# Side-chain replacements in a minibinder against diaminopimelate epimerase

The target was diaminopimelate epimerase from the Brucella/Ochrobactrum group, possibly a single domain of it: MAVTLLHGTGNLICDGVDVGGVEFSIASPEDGPDVTRRGKVWGNKAAVAAAMNATKTELAVPESGGLLLLDIQEQDRDGGALFTVLQPATV

The starting design was a 94-residue helical minibinder: HLEIIKEKAEKIIEFLEQMEKNPKKVEIYIKKIEEIMDEMIEIVKNDPKYKEEAVYMKLEFLVEVHFYKATKGDIKDLAEDLIKIIKKYIKKFQ

Modelled complex:
């Protein structure tokens, strides 16, 4: 199974507040953009910690042209965290 | 399916332990592990219970590999973190 890895820098938005810039990567299988994606954020311990305590965490990704809703998992010893990209609810 | 999947996951852990002890061969071990993960994905491809979990395991694995390459991290930390990911998914295959 081939995997596409998107990586770069973006901003974490926690409950509508930009808490700072982070580095990120997002992995997805090539055969479906709708499959739940997995990723990691790092490089700004304070921003990641704020995301751990937020009700709603979004990542502003320049290449996607929008905001990705994240389910932030446990913060690592490095101050980074793994996340799941939540799919938007269907109307 | 489950006995074979568990055996393959345990083989992945063996390769990760060998990788920790042989840092010059990291890319070789990562390549072997990716082949095993692709075998696991194919085995459960039509199983609605596990098909997504095998894919998610590979996605998280590759994200961690990228992180440690991008940050020039410690191979011991990489191996430990990858083993944690594999063990997390072994529990889901039961």
């Amino acid at each position: 199974m081939a995997v596409t890895l998107l990586h770069g820098t973006g901003n974490l938005i926690c409950d509508g507040v930009d808490v700072g810039g982070v580095e990120f990567s997002i992995a997805s299988p090539e055969d479906g953009p709708d499959v739940t994606r997995r990723g990691k954020v790092w490089g700004n311990k304070a921003a990641v910690a704020a995301a751990m305590n937020a009700t709603k965490t979004e990542l502003a990704v320049p290449e996607s042209g929008g905001l990705l809703l994240l389910d932030i998992q446990e913060q690592d010893r490095d101050g980074g965290a793994l996340f799941t990209v939540l799919q938007p609810a269907t109307v | 399916h489950l006995e074979i999947i568990k055996e393959k996951a345990e083989k992945i852990i063996e390769f990760l332990e060998q990788m920790e002890k042989n840092p010059k061969k990291v890319e070789i071990y990562i390549k072997k592990i990716e082949e095993i993960m692709d075998e696991m994905i194919e085995i459960v491809k039509n199983d609605p219970k596990y098909k997504e979990e095998a894919v998610y395991m590979k996605l998280e694995f590759l994200v961690e590999v990228h992180f440690y390459k991008a940050t020039k991290g410690d191979i011991k930390d990489l191996a430990e973190d990858l083993i944690k990911i594999i063990k997390k998914y072994i529990k889901k295959f039961q």

The site was a face of β-strands with adjoining loops. The binder's helix 3 lay across it, setting L59 and V63 against the target's A27 and its neighbors, E60 and E64 beside the target's R38 and K40, and F67 against the target's W42. Helix 2 touched the target's M1, and helix 4 faced its charged D76–R77–D78 loop.

All structures and binding effects here were computed, and none was measured. Each mutant was built from the best design so far, the baseline, and compared with it.

## L59F, V63H and T71F

With L59F, V63H and T71F, the predicted interface was far worse than the baseline's. The mutant could not be placed reliably on the target. The original L59 and V63 had fitted against the strands, and T71 against the target's W42. Three larger side chains may have crowded this face, although none could be blamed individually.

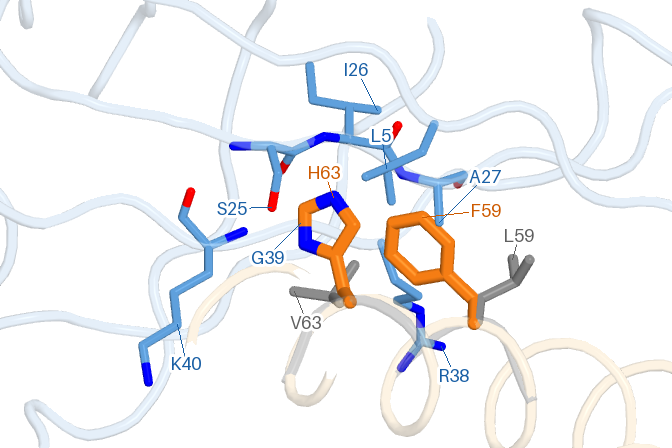
L59F and V63H, laid onto the earlier design's pose near the target's A27, R38 and K40, with old side chains gray, new ones orange and target residues blue. Only one of the repeated predictions is pictured each time, with dashes for its possible hydrogen bonds; the description keeps to bonds found in a majority of the models.

## Y56W, F67K and D81E

Y56W, F67K and D81E together made a less potent binder in the model. K67 formed salt bridges with the target's D76 and D78, but also brought a positive charge close to its K40. W56 kept the tyrosine's contact with the target's R38 and lost T36, while E81 still paired with the target's R77. Extra salt bridges evidently did not guarantee a gain.

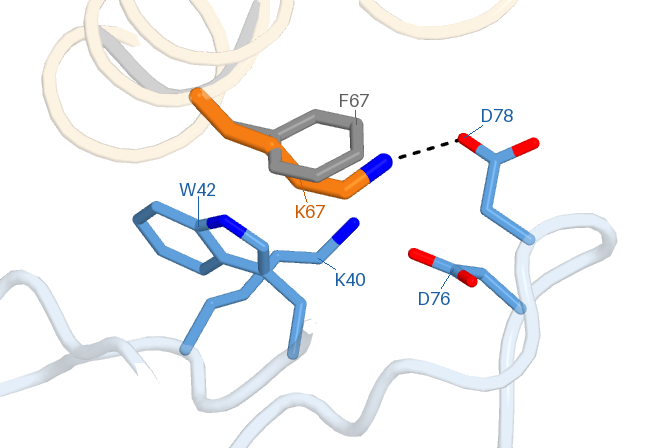
F67K with the target's K40, W42, D76 and D78.

## V55F, D81E and K88A

The combination of V55F, D81E and K88A was predicted to weaken binding. F55 reached beyond the target's M1 to P29 and V35, but E81 lost the salt bridge to the target's R77 and sat near its acidic D76. The binder's D77 also lost its packing and backbone hydrogen bond with R77. Position 88 had no lasting contact either way, so the cost may have come from the loosened hold on the loop.

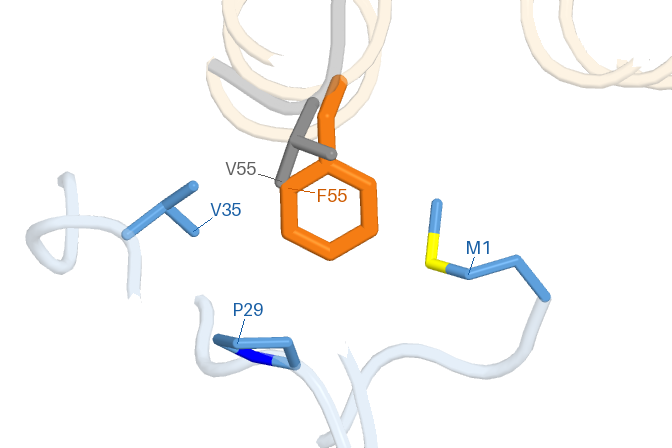
V55F with the target's M1, P29 and V35.

## Y56E, L59V and D77R

The mutant carrying Y56E, L59V and D77R was computed to be a far weaker binder. Shortening L59 to valine gave up the target's V3, A27 and S28. The binder's new R77 faced the target's R77, turning a salt bridge into a meeting of like charges. Either could plausibly have outweighed the new salt bridge from E56 to the target's R38.

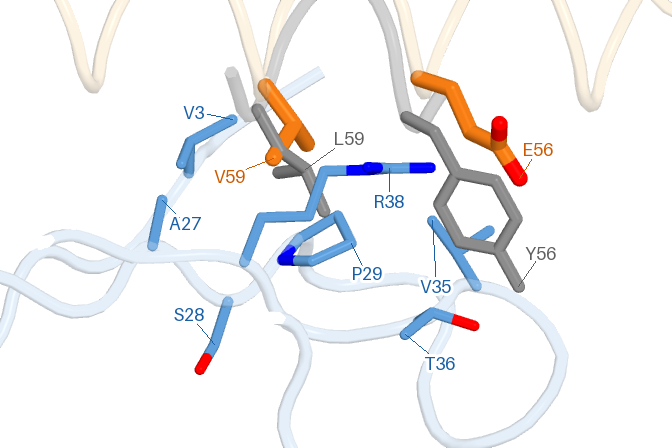
L59V and Y56E with the target's V3, A27, S28, P29, T36 and R38.

## Y56W, V63S and E80G

The modelled interface with Y56W, V63S and E80G was far worse, and no dependable bound structure emerged. V63 had covered the target's A27, G39 and K40, and E80 had paired with its R77. Serine offers little nonpolar surface, and glycine removes the charge and tends to destabilize helices, but their effects could not be separated from the tryptophan's.

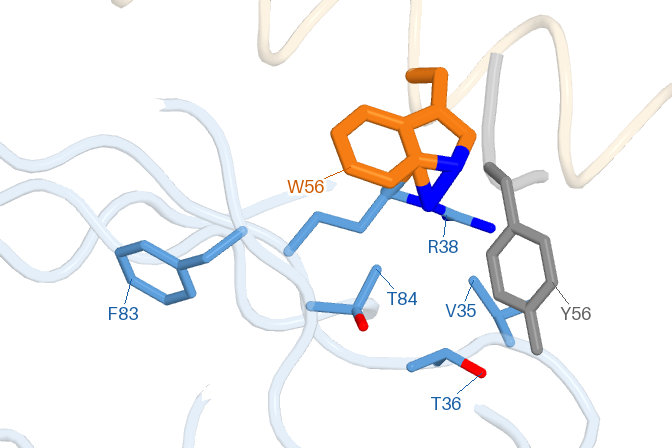
Y56W with the target's V35, T36 and R38.

## F67H

F67H made the binder more potent in the prediction and became the baseline. Histidine kept the phenylalanine's packing on the target's K40 and W42 but no longer touched D78, and the binder's D77 lost its backbone hydrogen bond. These contacts did not explain the gain. Possibly a smaller, polar ring suited a spot bordered by both tryptophan and charged residues.

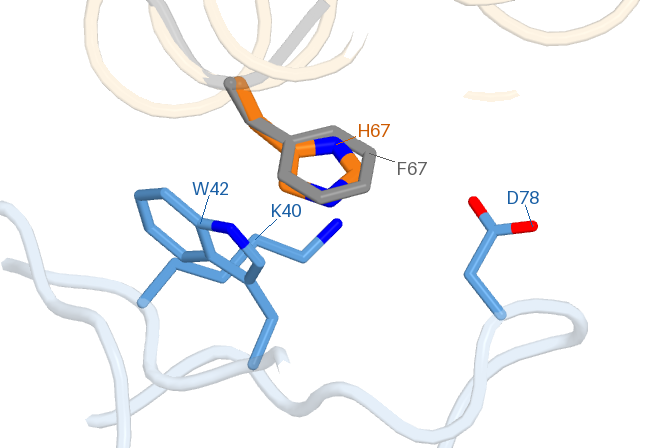
F67H with the target's K40, W42 and D78.

## L59Q

L59Q was predicted to weaken binding. Glutamine made a hydrogen bond to the backbone of the target's R38 and still touched A27, but it lost V3, S28 and P29. One polar bond was apparently poor compensation for the leucine's fit on this largely nonpolar patch.

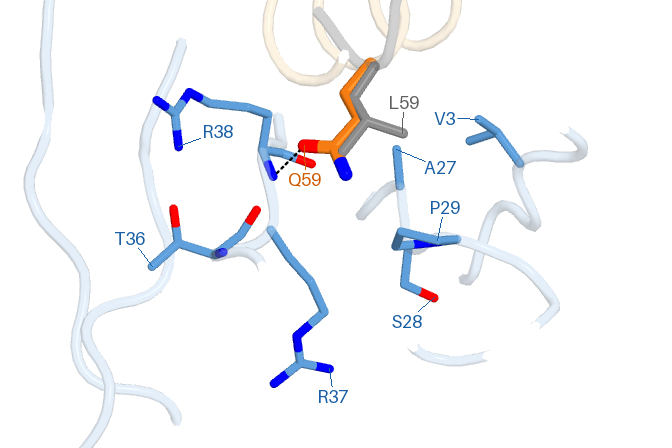
L59Q with the target's V3, A27, S28, P29 and R38.

## D77L

The D77L mutant was neither stronger nor weaker in the calculation, so the baseline stayed. Leucine still lay against the target's R77 but could not form the aspartate's salt bridge. That ion pair therefore seemed dispensable, perhaps because the binder's E80 and D81 lay near the same arginine.

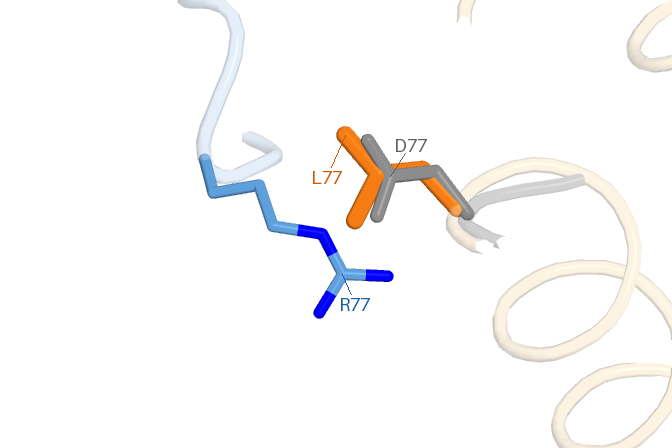
D77L with the target's R77.

## E60L

With E60L, the predicted interface was worse. Leucine preserved the packing on the target's R38 but removed the salt bridge, and the binder's L59, V63 and E64 each lost some packing. Unlike the ion pair at position 77, this one appeared to matter, perhaps by holding the middle of helix 3 in place.

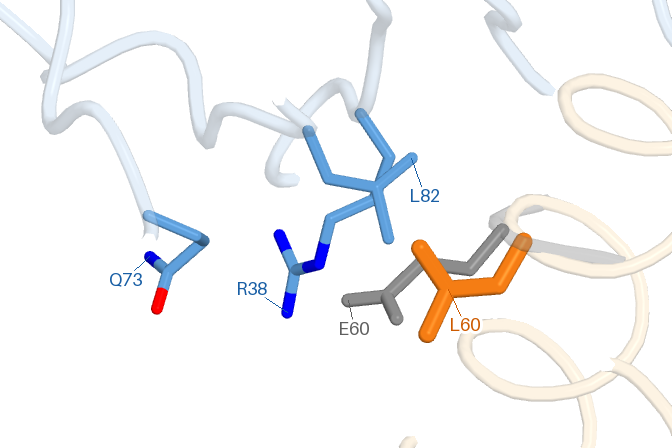
E60L with the target's R38, Q73 and L82.

## L59F

L59F alone lowered the computed potency. The ring kept all the leucine's partners and added the target's V35. Elsewhere along helix 3, however, K58 lost its packing on the target's M1, V63 on A27 and T71 on W42. The larger side chain may have won its extra contact by displacing the helix.

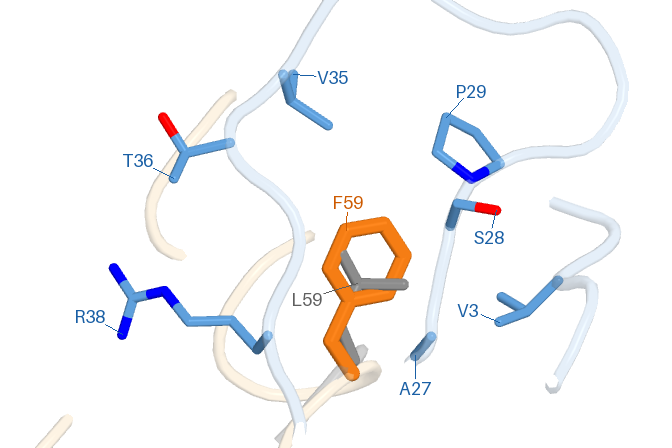
L59F with the target's V3, A27, S28, P29, V35 and R38.

## Y56E

Y56E was predicted to leave binding about unchanged and was not kept. Glutamate packed on the target's T36 and R38, as tyrosine had, and added a salt bridge with R38. An aromatic ring thus seemed unnecessary here, and this replacement was unlikely to have caused the earlier large loss with L59V and D77R by itself.

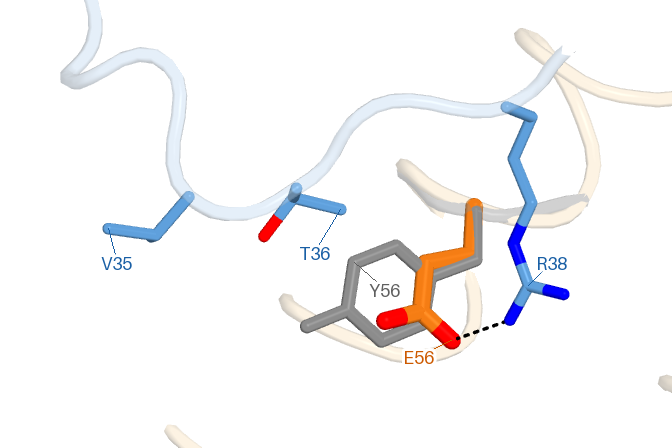
Y56E with the target's V35, T36 and R38.

## V63T

The V63T mutant was the weaker binder in the model. Threonine is close to valine in shape, yet it retained only the target's G39 and lost A27 and K40. Exchanging a methyl for a hydroxyl probably put a polar group where the strands favored a nonpolar one.

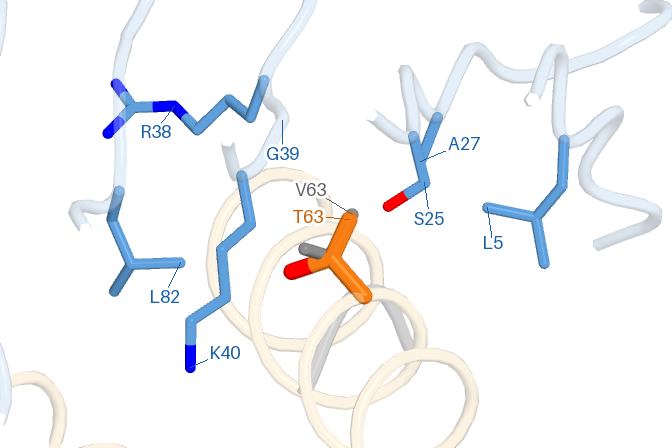
V63T with the target's A27, G39 and K40.

## V63I, I75V and D81N

With V63I, I75V and D81N, the modelled interface was about equal to the baseline's, and none was adopted. Isoleucine kept the valine's partners and also reached the target's R38, consistent with a nonpolar preference at position 63. N81 traded the salt bridge with the target's R77 for a hydrogen bond to D78, while position 75 stayed off the interface. Gains and losses may have cancelled.

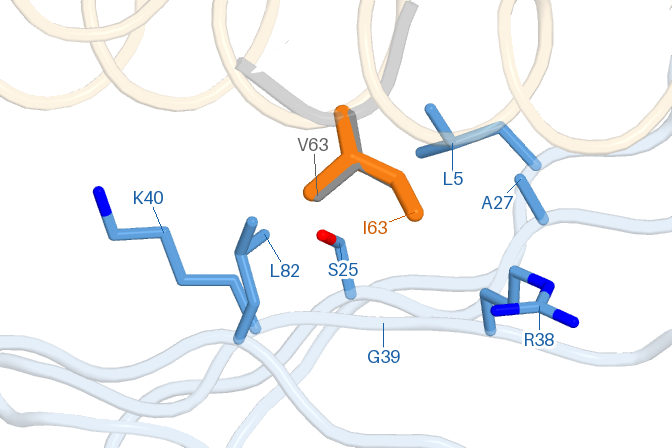
V63I with the target's A27, R38, G39 and K40.

## L59Q, V63A and E64R

L59Q, V63A and E64R sharply reduced the predicted potency, leaving no trustworthy binding arrangement. L59Q had already been unfavorable alone. Alanine further reduced the nonpolar surface of helix 3, and arginine reversed the charge that had paired with the target's K40, so several penalties probably accumulated.

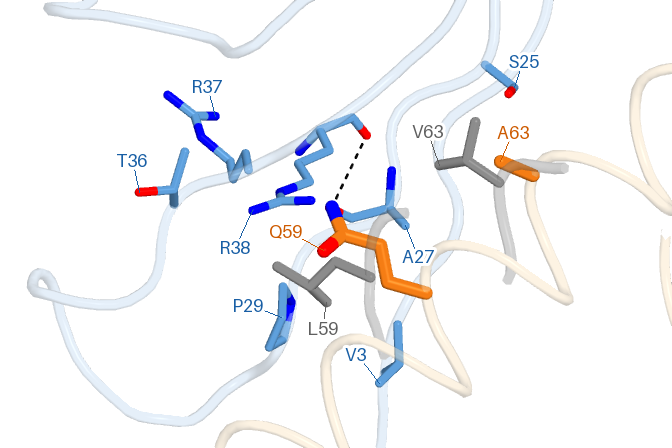
L59Q and V63A with the target's V3, A27, P29 and R38.

## H1M, L62V and D81N

H1M, L62V and D81N together were predicted to strengthen binding, and all three joined F67H in the baseline. The binder's first residue made no consistent contact, and V62 packed on the target's V3 as leucine had. N81 again left the target's R77 for a hydrogen bond to D78. The binder's K84 now paired with the target's D76 instead of sitting near R77, and H67 touched D78.

A better charge match along the loop may have helped. However, D81N had also been part of a neutral mutant, so no single replacement could take the credit.

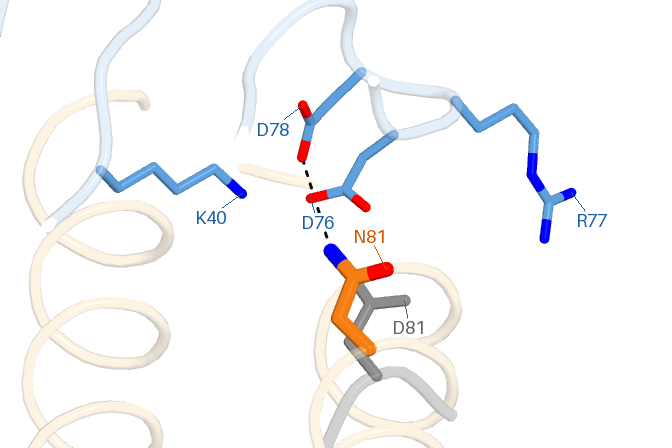
D81N with the target's K40, D76, R77 and D78.

## E64Q

The E64Q mutant was computed to be neither stronger nor weaker, and the baseline stood. Glutamate had paired with the target's K40 while lying close to its acidic D76 and D78. Glutamine formed hydrogen bonds to K40 and D76 and still packed on K40 and L82. Losing both the attraction and the repulsion seemed to be an even trade.

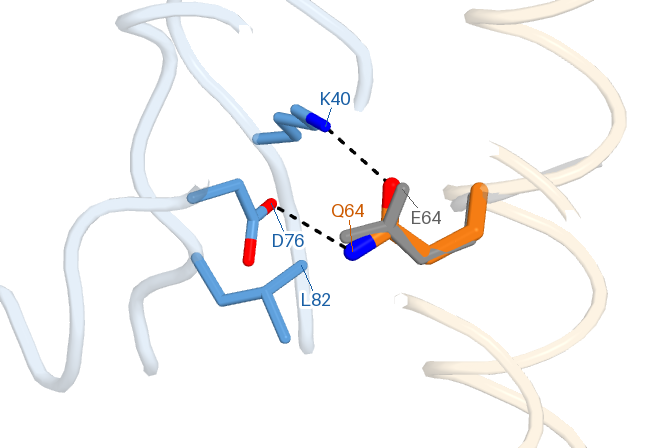
E64Q with the target's K40, D76 and L82.

## E27S, I36V and Y56S

The predicted interface with E27S, I36V and Y56S was about the same, so they were not carried forward. Positions 27 and 36 in helix 2 did not engage the target. Serine lost the tyrosine's packing on the target's V35 and T36 but formed a hydrogen bond to R38, while the binder's V55 picked up V35. In this combination, a small residue was tolerated at position 56.

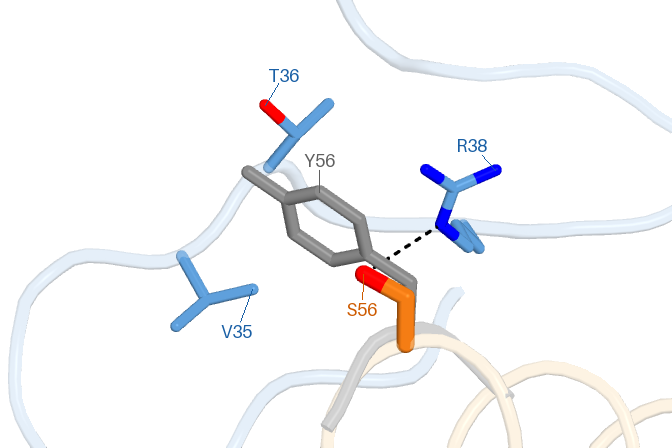
Y56S with the target's V35, T36 and R38.

## Y56D

Y56D left the binder less potent in the prediction. Aspartate formed a salt bridge with the target's R38 but lost V35 and T36. Glutamate had made the same pairing and serine had lost the same packing, neither with an overall cost. Perhaps a charge on so short a side chain was awkwardly placed, but the contacts did not settle it.

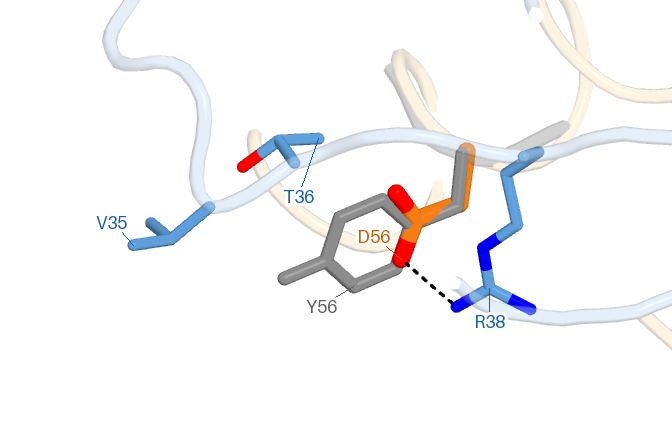
Y56D with the target's V35, T36 and R38.

## What this target wants from a binder

The best design carried H1M, L62V, F67H and D81N, and was predicted to bind far better than the starting design: MLEIIKEKAEKIIEFLEQMEKNPKKVEIYIKKIEEIMDEMIEIVKNDPKYKEEAVYMKLEFVVEVHHYKATKGDIKDLAENLIKIIKKYIKKFQ

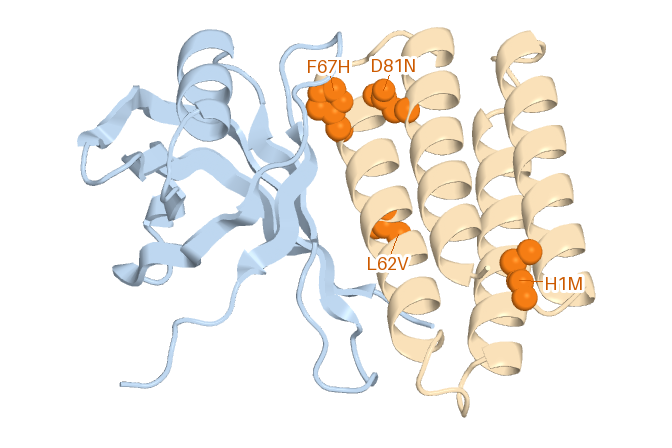
The final complex, with the target pale blue, the binder pale orange and the side chains that differ from the start shown as orange spheres.

The predictions favored a closely fitted, aliphatic center on the binder's helix 3. Position 59, over the target's V3, A27 and P29, did best as leucine, with both phenylalanine and glutamine costing predicted binding. Position 63, over the target's A27 and G39, favored valine and accepted isoleucine in combination, but not threonine. Every mutant that could not be placed on the target had a polar or smaller residue there, among other replacements.

Beside this center, the models favored glutamate at 60 to pair with the target's R38, and histidine over phenylalanine at 67 against its K40 and W42. Position 64 accepted glutamate or glutamine. Position 56 tolerated tyrosine, glutamate and, in combination, serine, but disfavored aspartate. On helix 4, the best arrangement had the binder's E80, N81 and K84 meeting the target's R77, D78 and D76, respectively, while the acid at 77 was optional.

The predictions argued against bulk at 59, polar groups at 59 or 63, and removing the charge at 60. New positive charges facing the target's K40 or R77 appeared only in poorer combinations and also looked best avoided. An added salt bridge or hydrogen bond was not, by itself, a reason to expect tighter binding.